# A minibinder against a GntR family regulator

Our starting design is a helical minibinder of 78 residues, and it lays its first and third helices against a GntR family transcriptional regulator from Acidobacteriaceae.

Here is the target: MTHSLNKRKETVAIDCTMDRESFVPLYLQIKSWLLSKIEAGQLSQGDVIPSETQFTSALRVSRGTVRQALFELRLEGYLVRKKGLGTFIGLSDSNMLRDSRC

And here is the starting binder: GENDDDDDEEELREIKESMKRYLQKLQRLIDEKGVSDEIKELFEEAKRKFEEFAEKGSGDYDSIFDMIEEVLDKIMDQ

This is the structural model for those sequences.
Amino acid sequence: MTHSLNKRKETVAIDCTMDRESFVPLYLQIKSWLLSKIEAGQLSQGDVIPSETQFTSALRVSRGTVRQALFELRLEGYLVRKKGLGTFIGLSDSNMLRDSRC
Amino acid sequence: GENDDDDDEEELREIKESMKRYLQKLQRLIDEKGVSDEIKELFEEAKRKFEEFAEKGSGDYDSIFDMIEEVLDKIMDQ
């Protein structure tokens, strides 16, 4: 019974700290953190990522900052939004963004 | 005060630059994949609203971002 409660809702803990004194925008810091979790294997294809509310609560950043980070990762093919289910790690086989020029 | 307006002006500039990049990337996706007339009309409306926002210097950029996200959602569902 308790075993099945962890399947879809379990995601990585938000364990980064925002560097507000850096000139690197906060949305890029969030983007880099998520990419590092993918590279480390802590988030794999099909895994759900933390919700926007979890990010804003944990990091004390605006919703707009989180929106920018997640939207850019969607444009780059790292994330897939499934309405009603959340946002997931997608295949990065570049079906949307082949060129890394951008 | 008015001296603190530099932060507001910088933020608006960053928002405009980001939205411009997103619209450029969406244009490339639309050109490469081909899309329905519905998606193209929504994209052109988003561009028009962005131009109004950029010209006025303020407005409801959240709603423009909503439109930009909807364009991407529709492209991905196509």

Every structure and every verdict on binding comes from a computed prediction, with nothing measured.

At the center is target Phe71, surrounded by binder Tyr22, Phe65, Ile68, Glu69 and Leu72. On one side, the binder's first helix meets target Tyr27, Gln68 and Glu72. On the other, acidic residues of its third helix pair with target Arg67, Arg74 and Arg81. Each round applies script-chosen edits to the best binder so far, which we call the parent.

## The surface around target Phe71

Round 1 changes leucine 29 to isoleucine, phenylalanine 65 to glutamine and aspartate 73 to glutamate. In the parent, Leu29 grazes target Met96 and Leu97, Phe65 rests on target Arg67 and Phe71, and Asp73 forms salt bridges with target Arg74 and Arg81. The edits are predicted to be harmless but bring no gain, so the parent stays. Ile29 meets Met96, Gln65 keeps Phe71, and Glu73 disengages. The binder shifts, and new contacts early in its first helix may offset the losses.

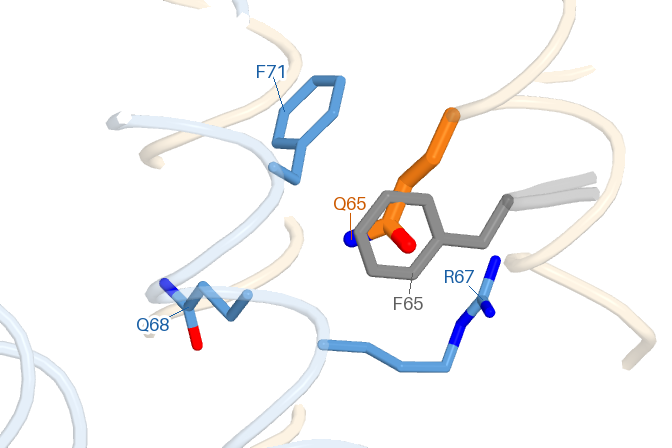
Phenylalanine 65 to glutamine, with the old side chain gray, the new one orange, and target Arg67, Gln68 and Phe71 blue. These views use one predicted model apiece and draw its polar contacts as dashes; a bond that most other predictions lack is treated as absent in the text.

Round 2 takes serine 18 to histidine, leucine 72 to methionine and isoleucine 75 to methionine. Ser18 hydrogen-bonds to target Gln68, Leu72 sits against target Phe71, Arg74 and Leu75, and Ile75 brushes target Met96. Binding is predicted to weaken greatly. The pose moves, yet His18 and Met72 keep the old partners, so the contacts don't explain the loss.

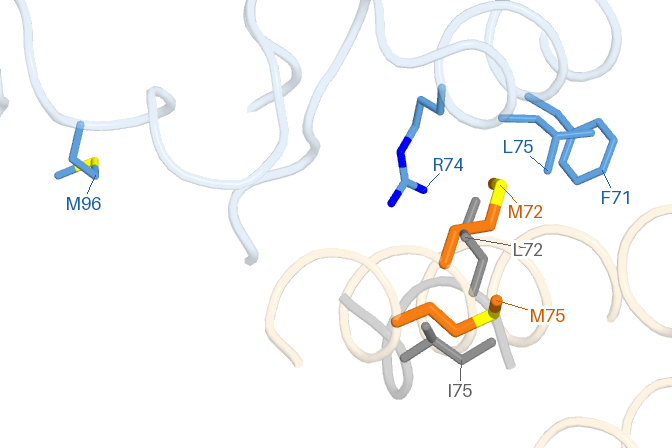
Leucine 72 to methionine and isoleucine 75 to methionine, beside target Phe71, Arg74, Leu75 and Met96.

In round 3 we have phenylalanine 65 to tyrosine, aspartate 66 to leucine and glutamate 69 to phenylalanine. All three originals touch target Arg67, and Glu69 also reaches target Phe71 and Arg81. This is predicted to be very harmful, and no reliable pose emerges. Removing both acidic partners of Arg67 together may be the trouble.

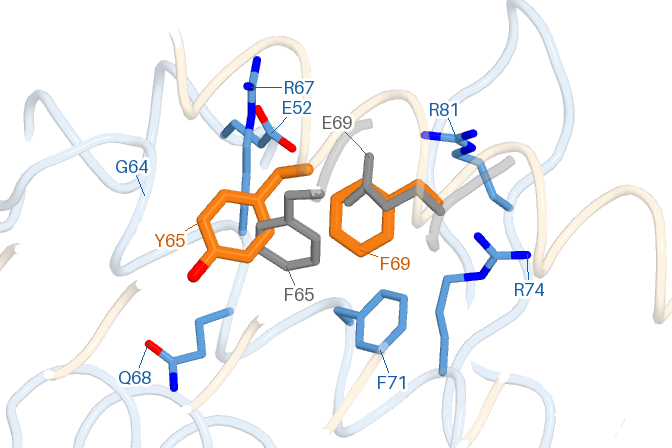
Glutamate 69 to phenylalanine and phenylalanine 65 to tyrosine, near target Arg67, Phe71 and Arg81.

Round 4 brings arginine 21 to tyrosine, glutamate 69 to aspartate and aspartate 73 to glutamate. Arg21 bonds with target Tyr27 and Glu72, while the two acids share target Arg81. The set is predicted to weaken binding. In a shifted pose, Tyr21 hydrogen-bonds to Glu72, Asp69 trades target Arg67 for Arg74, and Glu73 merely leans on Arg81. Side-chain length may matter even when charge is conserved.

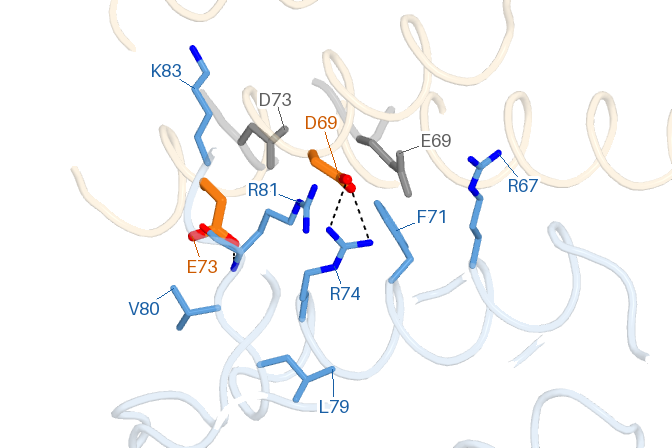
Glutamate 69 to aspartate and aspartate 73 to glutamate, among target Arg67, Arg74 and Arg81.

Round 5 changes tyrosine 22 to lysine, arginine 28 to leucine and aspartate 73 to tyrosine. Tyr22 lies against target Phe71 and hydrogen-bonds to target Glu72, Arg28 has no lasting partner, and Asp73 bridges target Arg74 and Arg81. The predicted harm is large, and the binder cannot be placed with confidence. Losing a central ring along with salt bridges is a plausible cause.

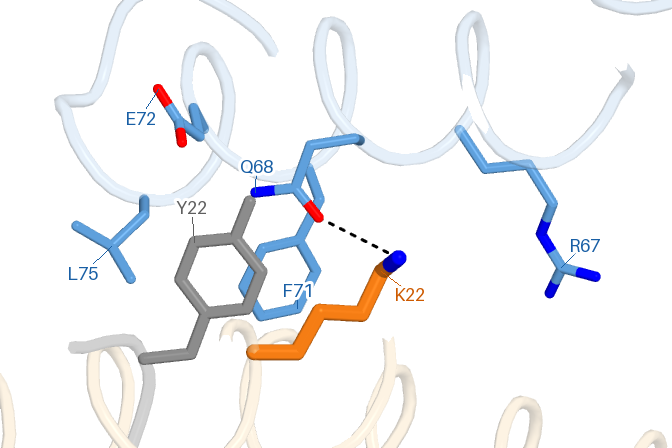
Tyrosine 22 to lysine, facing target Gln68, Phe71, Glu72 and Leu75.

For round 6, take leucine 29 to tyrosine, glutamate 32 to tyrosine and aspartate 73 to glutamate. Leu29 skims target Met96 and Leu97, Glu32 is free, and Asp73 pairs with target Arg74 and Arg81. Together the edits are predicted to be harmful. Tyr29 settles onto Met96 and Leu97, but Glu73 keeps only Arg81, and binder Leu72 leaves target Phe71 as the pose moves. Contact at the edge may come at the center's expense.

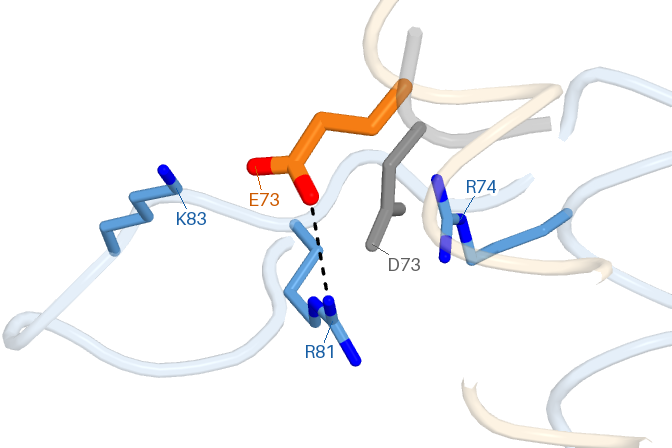
Aspartate 73 to glutamate, with target Arg74, Arg81 and Lys83.

Round 7 combines lysine 25 to arginine, glutamate 69 to aspartate and leucine 72 to glutamine. Lys25 and Leu72 both touch target Leu75, and Glu69 bridges target Arg67 and Arg81. The combination is predicted to weaken binding sharply. The binder slides, Arg25 moves to target Phe71 and Glu72, and Asp69 sits near the like-charged target Glu52. Gln72 finds hydrogen bonds, but these may be poor compensation for leucine's hydrophobic surface.

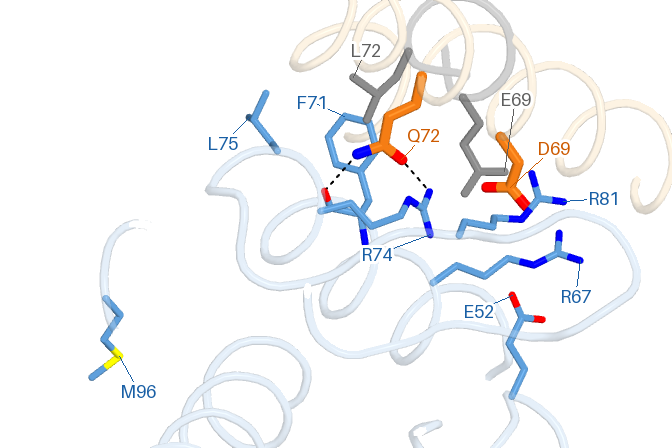
Glutamate 69 to aspartate and leucine 72 to glutamine, near target Glu52, Phe71, Arg74 and Arg81.

Round 8 gives us lysine 25 to tryptophan, phenylalanine 65 to glutamate and isoleucine 68 to phenylalanine. Lys25 lies along target Leu75, and the other two flank target Phe71. These edits are predicted to be very harmful. There is no trustworthy pose to inspect, so we can't say which is responsible.

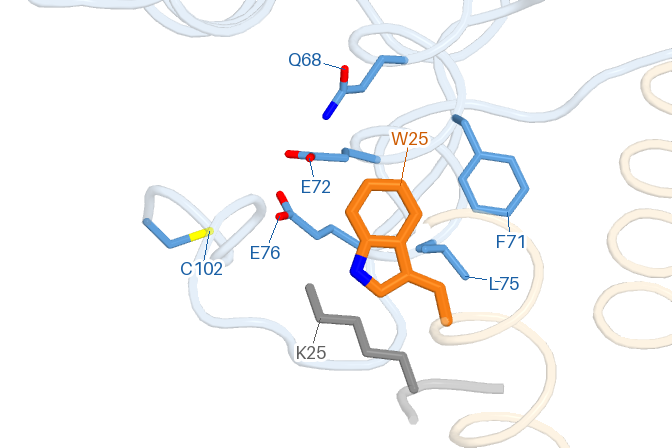
Lysine 25 to tryptophan, beside target Phe71, Glu72 and Leu75.

Round 9 changes aspartate 62 to alanine, isoleucine 68 to phenylalanine and aspartate 73 to glutamine. Asp62 just reaches target Arg67, Ile68 touches target Phe71, and Asp73 bridges target Arg74 and Arg81. This set is predicted to strengthen binding, and all three edits pass into the new parent. The backbone of Ala62 hydrogen-bonds to Arg67, Phe68 meets Phe71, and Gln73 hydrogen-bonds to Arg74. A ring may cover Phe71 more fully than isoleucine does, though no edit can claim the credit alone.

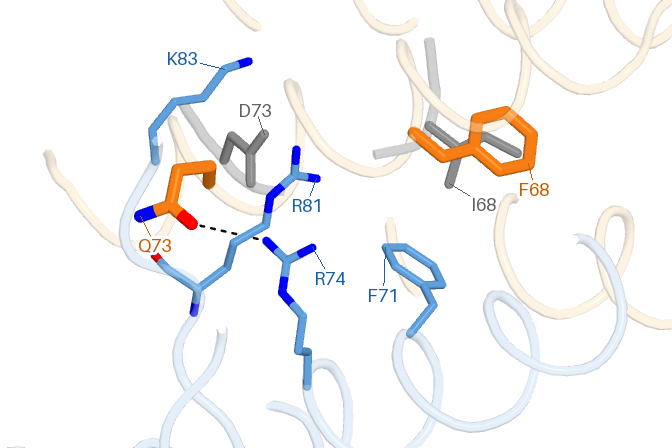
Aspartate 73 to glutamine and isoleucine 68 to phenylalanine, with target Phe71, Arg74 and Arg81.

## The first helix and target Gln68

Round 10 takes aspartate 7 to glutamate, tyrosine 22 to phenylalanine and glutamate 69 to phenylalanine. Asp7 is free. Tyr22 now hydrogen-bonds to both target Glu72 and the backbone of target Gln68, while Glu69 bridges target Arg67 and Arg81. Binding is predicted to weaken severely, with no dependable pose. Removing the tyrosine hydroxyl and the acid together may strip polar anchors from both helices.

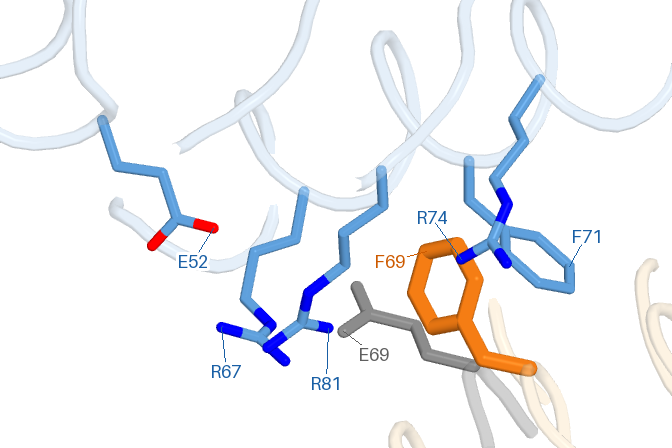
Glutamate 69 to phenylalanine, among target Glu52, Arg67, Phe71 and Arg81.

Round 11 brings isoleucine 15 to serine, tyrosine 22 to leucine and glutamine 73 to tryptophan. Ile15 covers target Gly64 and Gln68, Tyr22 spans target Gln68, Phe71, Glu72 and Leu75, and Gln73 bonds to target Arg74. The predicted effect is very harmful. Ser15 lets go, Leu22 touches Phe71 and Glu72 without hydrogen bonds, and Trp73 turns to target Lys83. Those losses probably add up.

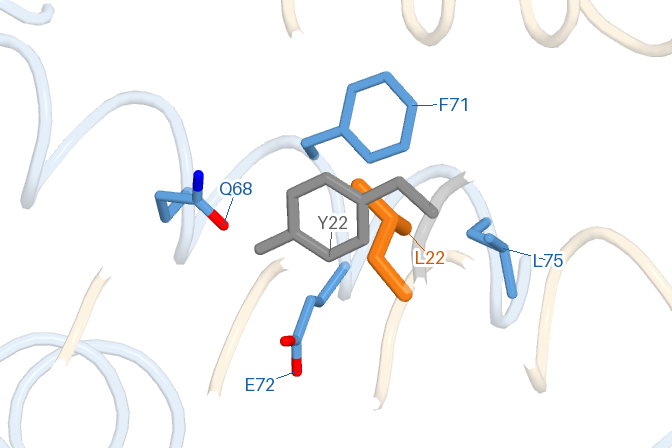
Tyrosine 22 to leucine, against target Gln68, Phe71, Glu72 and Leu75.

In round 12 the edits are tyrosine 22 to phenylalanine, glutamate 51 to arginine and glutamate 69 to phenylalanine. Glu51, on the second helix, has no steady partner, and the others hold the polar contacts we saw in round 10. Binding is again predicted to weaken greatly, and the placement is uncertain. The repeat points toward the shared pair of edits, without separating them.

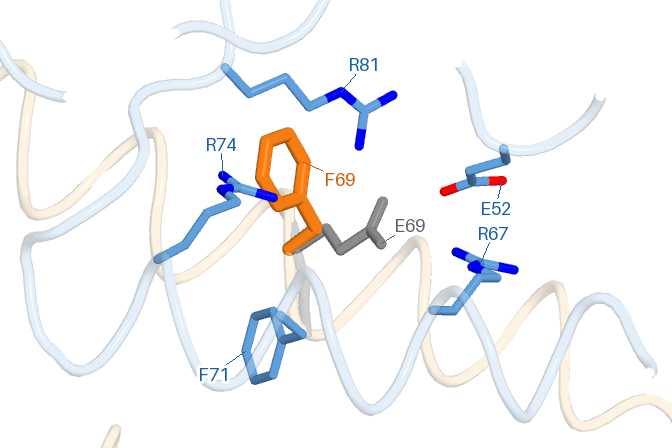
Glutamate 69 to phenylalanine, with the variant laid onto the parent's pose near target Arg67, Phe71 and Arg81.

Round 13 changes glutamate 9 to arginine, glutamate 11 to isoleucine and glutamate 14 to serine. Glu9 is free, Glu11 hydrogen-bonds to target Ser62, and Glu14 grazes target Pro25 and Gln68. This is predicted to do serious harm, and no clear pose results. Such light contacts hardly explain it, although losing negative charge could matter against an arginine-rich site.

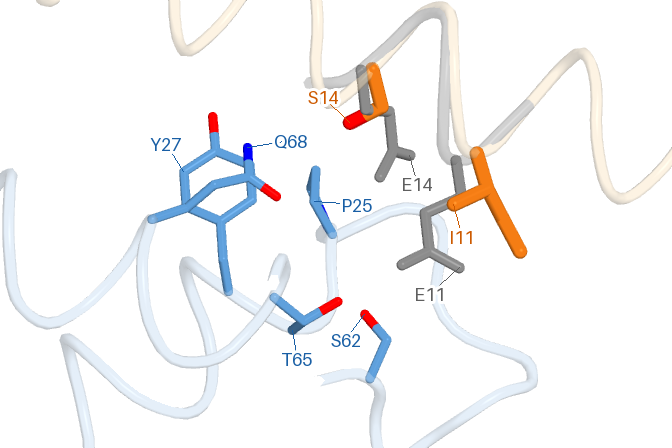
Glutamate 11 to isoleucine and glutamate 14 to serine, overlaid on the parent's pose near target Pro25, Ser62 and Gln68.

Round 14 combines isoleucine 15 to tyrosine, serine 18 to tyrosine and tyrosine 22 to valine. All three originals contact target Gln68. The edits are predicted to weaken binding a great deal. Tyr15 reaches target Ser62 and Tyr18 spreads over target Tyr27, Gln68 and Glu72, but Val22 keeps only target Phe71. Rings added nearby apparently don't replace the one removed.

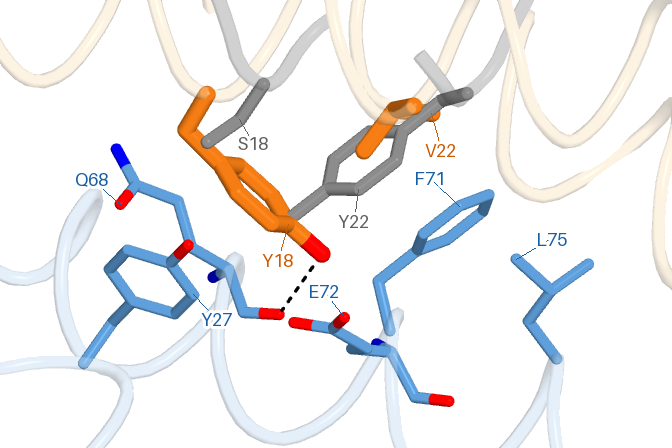
Serine 18 to tyrosine and tyrosine 22 to valine, facing target Tyr27, Gln68, Phe71 and Glu72.

For round 15, take tyrosine 22 to asparagine, glutamate 69 to threonine and glutamine 73 to glutamate. Tyr22 and Glu69 both border target Phe71, and Gln73 bonds to target Arg74. The predicted harm is severe. Asn22 holds target Gln68 and Phe71, and Glu73 pairs with target Arg81, but Thr69 scarcely reaches the surface and binder Phe65 leaves Phe71. The smaller side chains probably leave the center underfilled.

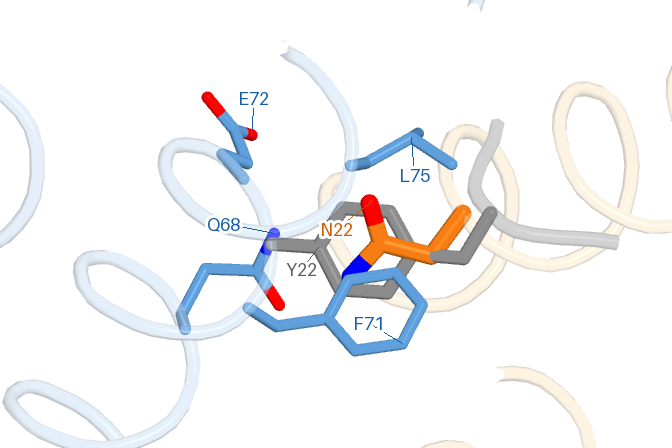
Tyrosine 22 to asparagine, beside target Gln68, Phe71, Glu72 and Leu75.

## The rim and target Arg67

Round 16 changes glutamate 14 to tyrosine, leucine 29 to glutamine and phenylalanine 65 to isoleucine. Glu14 skims target Pro25 and Gln68, Leu29 brushes target Leu75, and Phe65 covers target Arg67, Gln68 and Phe71. Binding is predicted to weaken sharply. Tyr14 lands by target Glu72 and Glu76, Gln29 is free, and Ile65 ends up at Leu75. The displacement breaks hydrogen bonds along the first helix, which may explain the loss.

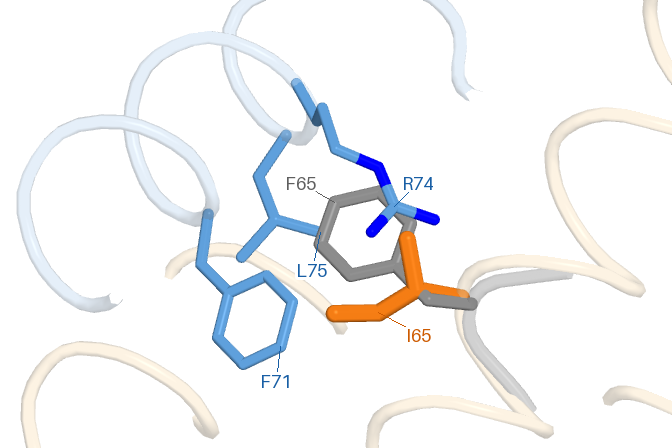
Phenylalanine 65 to isoleucine, with the parent laid onto the new pose beside target Phe71, Arg74 and Leu75.

Round 17 takes isoleucine 15 to asparagine, lysine 33 to valine and tyrosine 61 to leucine. Ile15 and Tyr61 both rest on target Gly64, and Lys33 has no steady partner in this parent. The set is predicted to be harmful. Asn15 hydrogen-bonds to target Gln68, Val33 grazes target Met96, and Leu61 keeps Gly64. A shift pulls binder Arg21 from target Tyr27 and Glu72, but the contacts offer no single clear cause.

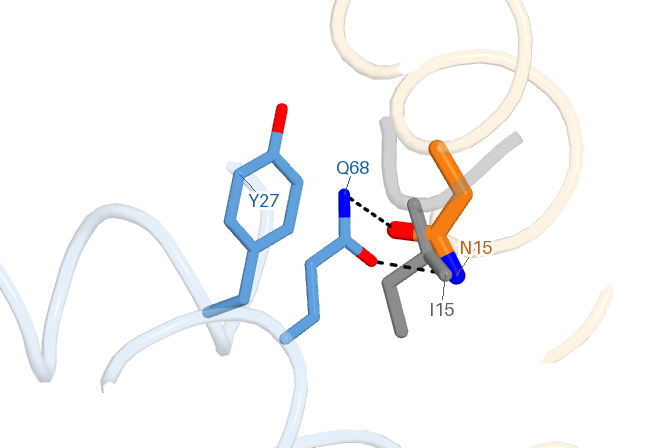
Isoleucine 15 to asparagine, with the parent laid onto the new pose near target Tyr27 and Gln68.

Round 18 brings isoleucine 15 to valine, arginine 21 to glycine and alanine 46 to valine. Ile15 covers target Gly64 and Gln68, Arg21 holds target Tyr27 and Glu72, and Ala46 is off the interface. The edits are predicted to be neutral, and we keep the parent. Val15 only brushes Gln68, while Gly21 and Val46 find no partner. So Arg21 looks dispensable here, perhaps because the shifted pose pairs binder Asp60 with target Arg63.

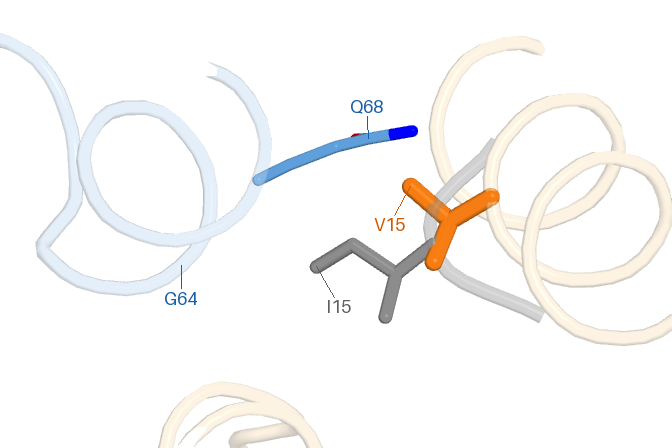
Isoleucine 15 to valine, next to target Gly64 and Gln68.

Round 19 changes alanine 62 to asparagine, glutamate 69 to phenylalanine and methionine 76 to glutamate. Ala62 bonds to target Arg67 through its backbone, and Met76 is free. Glu69 bridges target Arg67 and Arg81 but lies close to target Glu52, another acid. The combination is predicted to be helpful and becomes the parent. Asn62 adds a side-chain hydrogen bond to Arg67, Phe69 nestles against target Arg67, Leu70 and Phe71, and binder Glu76 pairs with target Arg74 while touching target Met96. The ring may relieve charge repulsion and add hydrophobic contact. Unlike the earlier Phe69 variants, this one keeps both Tyr22 and Asp66, which may account for the difference, as may the companion edits.

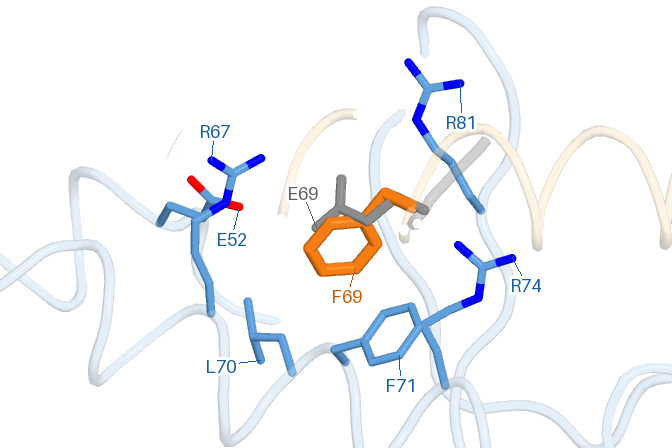
Glutamate 69 to phenylalanine, among target Glu52, Arg67, Leu70 and Phe71.

## The interface as a whole

The best design carries the edits of rounds 9 and 19, leaving it with Asn62, Phe68, Phe69, Gln73 and Glu76. It is predicted to bind far better than the start, with a confidently modelled interface.

Here is its sequence: GENDDDDDEEELREIKESMKRYLQKLQRLIDEKGVSDEIKELFEEAKRKFEEFAEKGSGDYNSIFDMFFEVLQKIEDQ

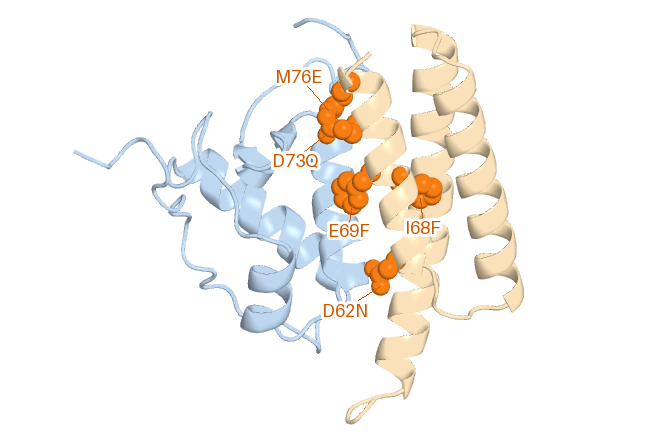
The final complex, with the target pale blue, the binder pale orange, and side chains that differ from the start as orange spheres.

So what does this target want? Because edits always arrive in groups, the answer at each position is an inference. The predictions favor a hydrophobic enclosure for target Phe71, built from binder Tyr22, Leu26, Phe68, Phe69 and Leu72. Tyrosine at 22 supplies both a ring and hydrogen bonds, and every variant that replaces it, or Leu72, is predicted to bind much more weakly.

Around that center, they favor polar partners for the arginines: binder Asn62 and Asp66 for target Arg67, with binder Phe65 alongside, and binder Glu76 for target Arg74. Position 73 needs no acid. On the first helix, they favor keeping Glu11 by target Ser62, with hydrophobic Ile15 and small, polar Ser18 against target Gln68.

The predictions argue against shrinking the central side chains, stripping several acids together, or adding a ring at 69 while giving up the polar anchors at 22 or 66.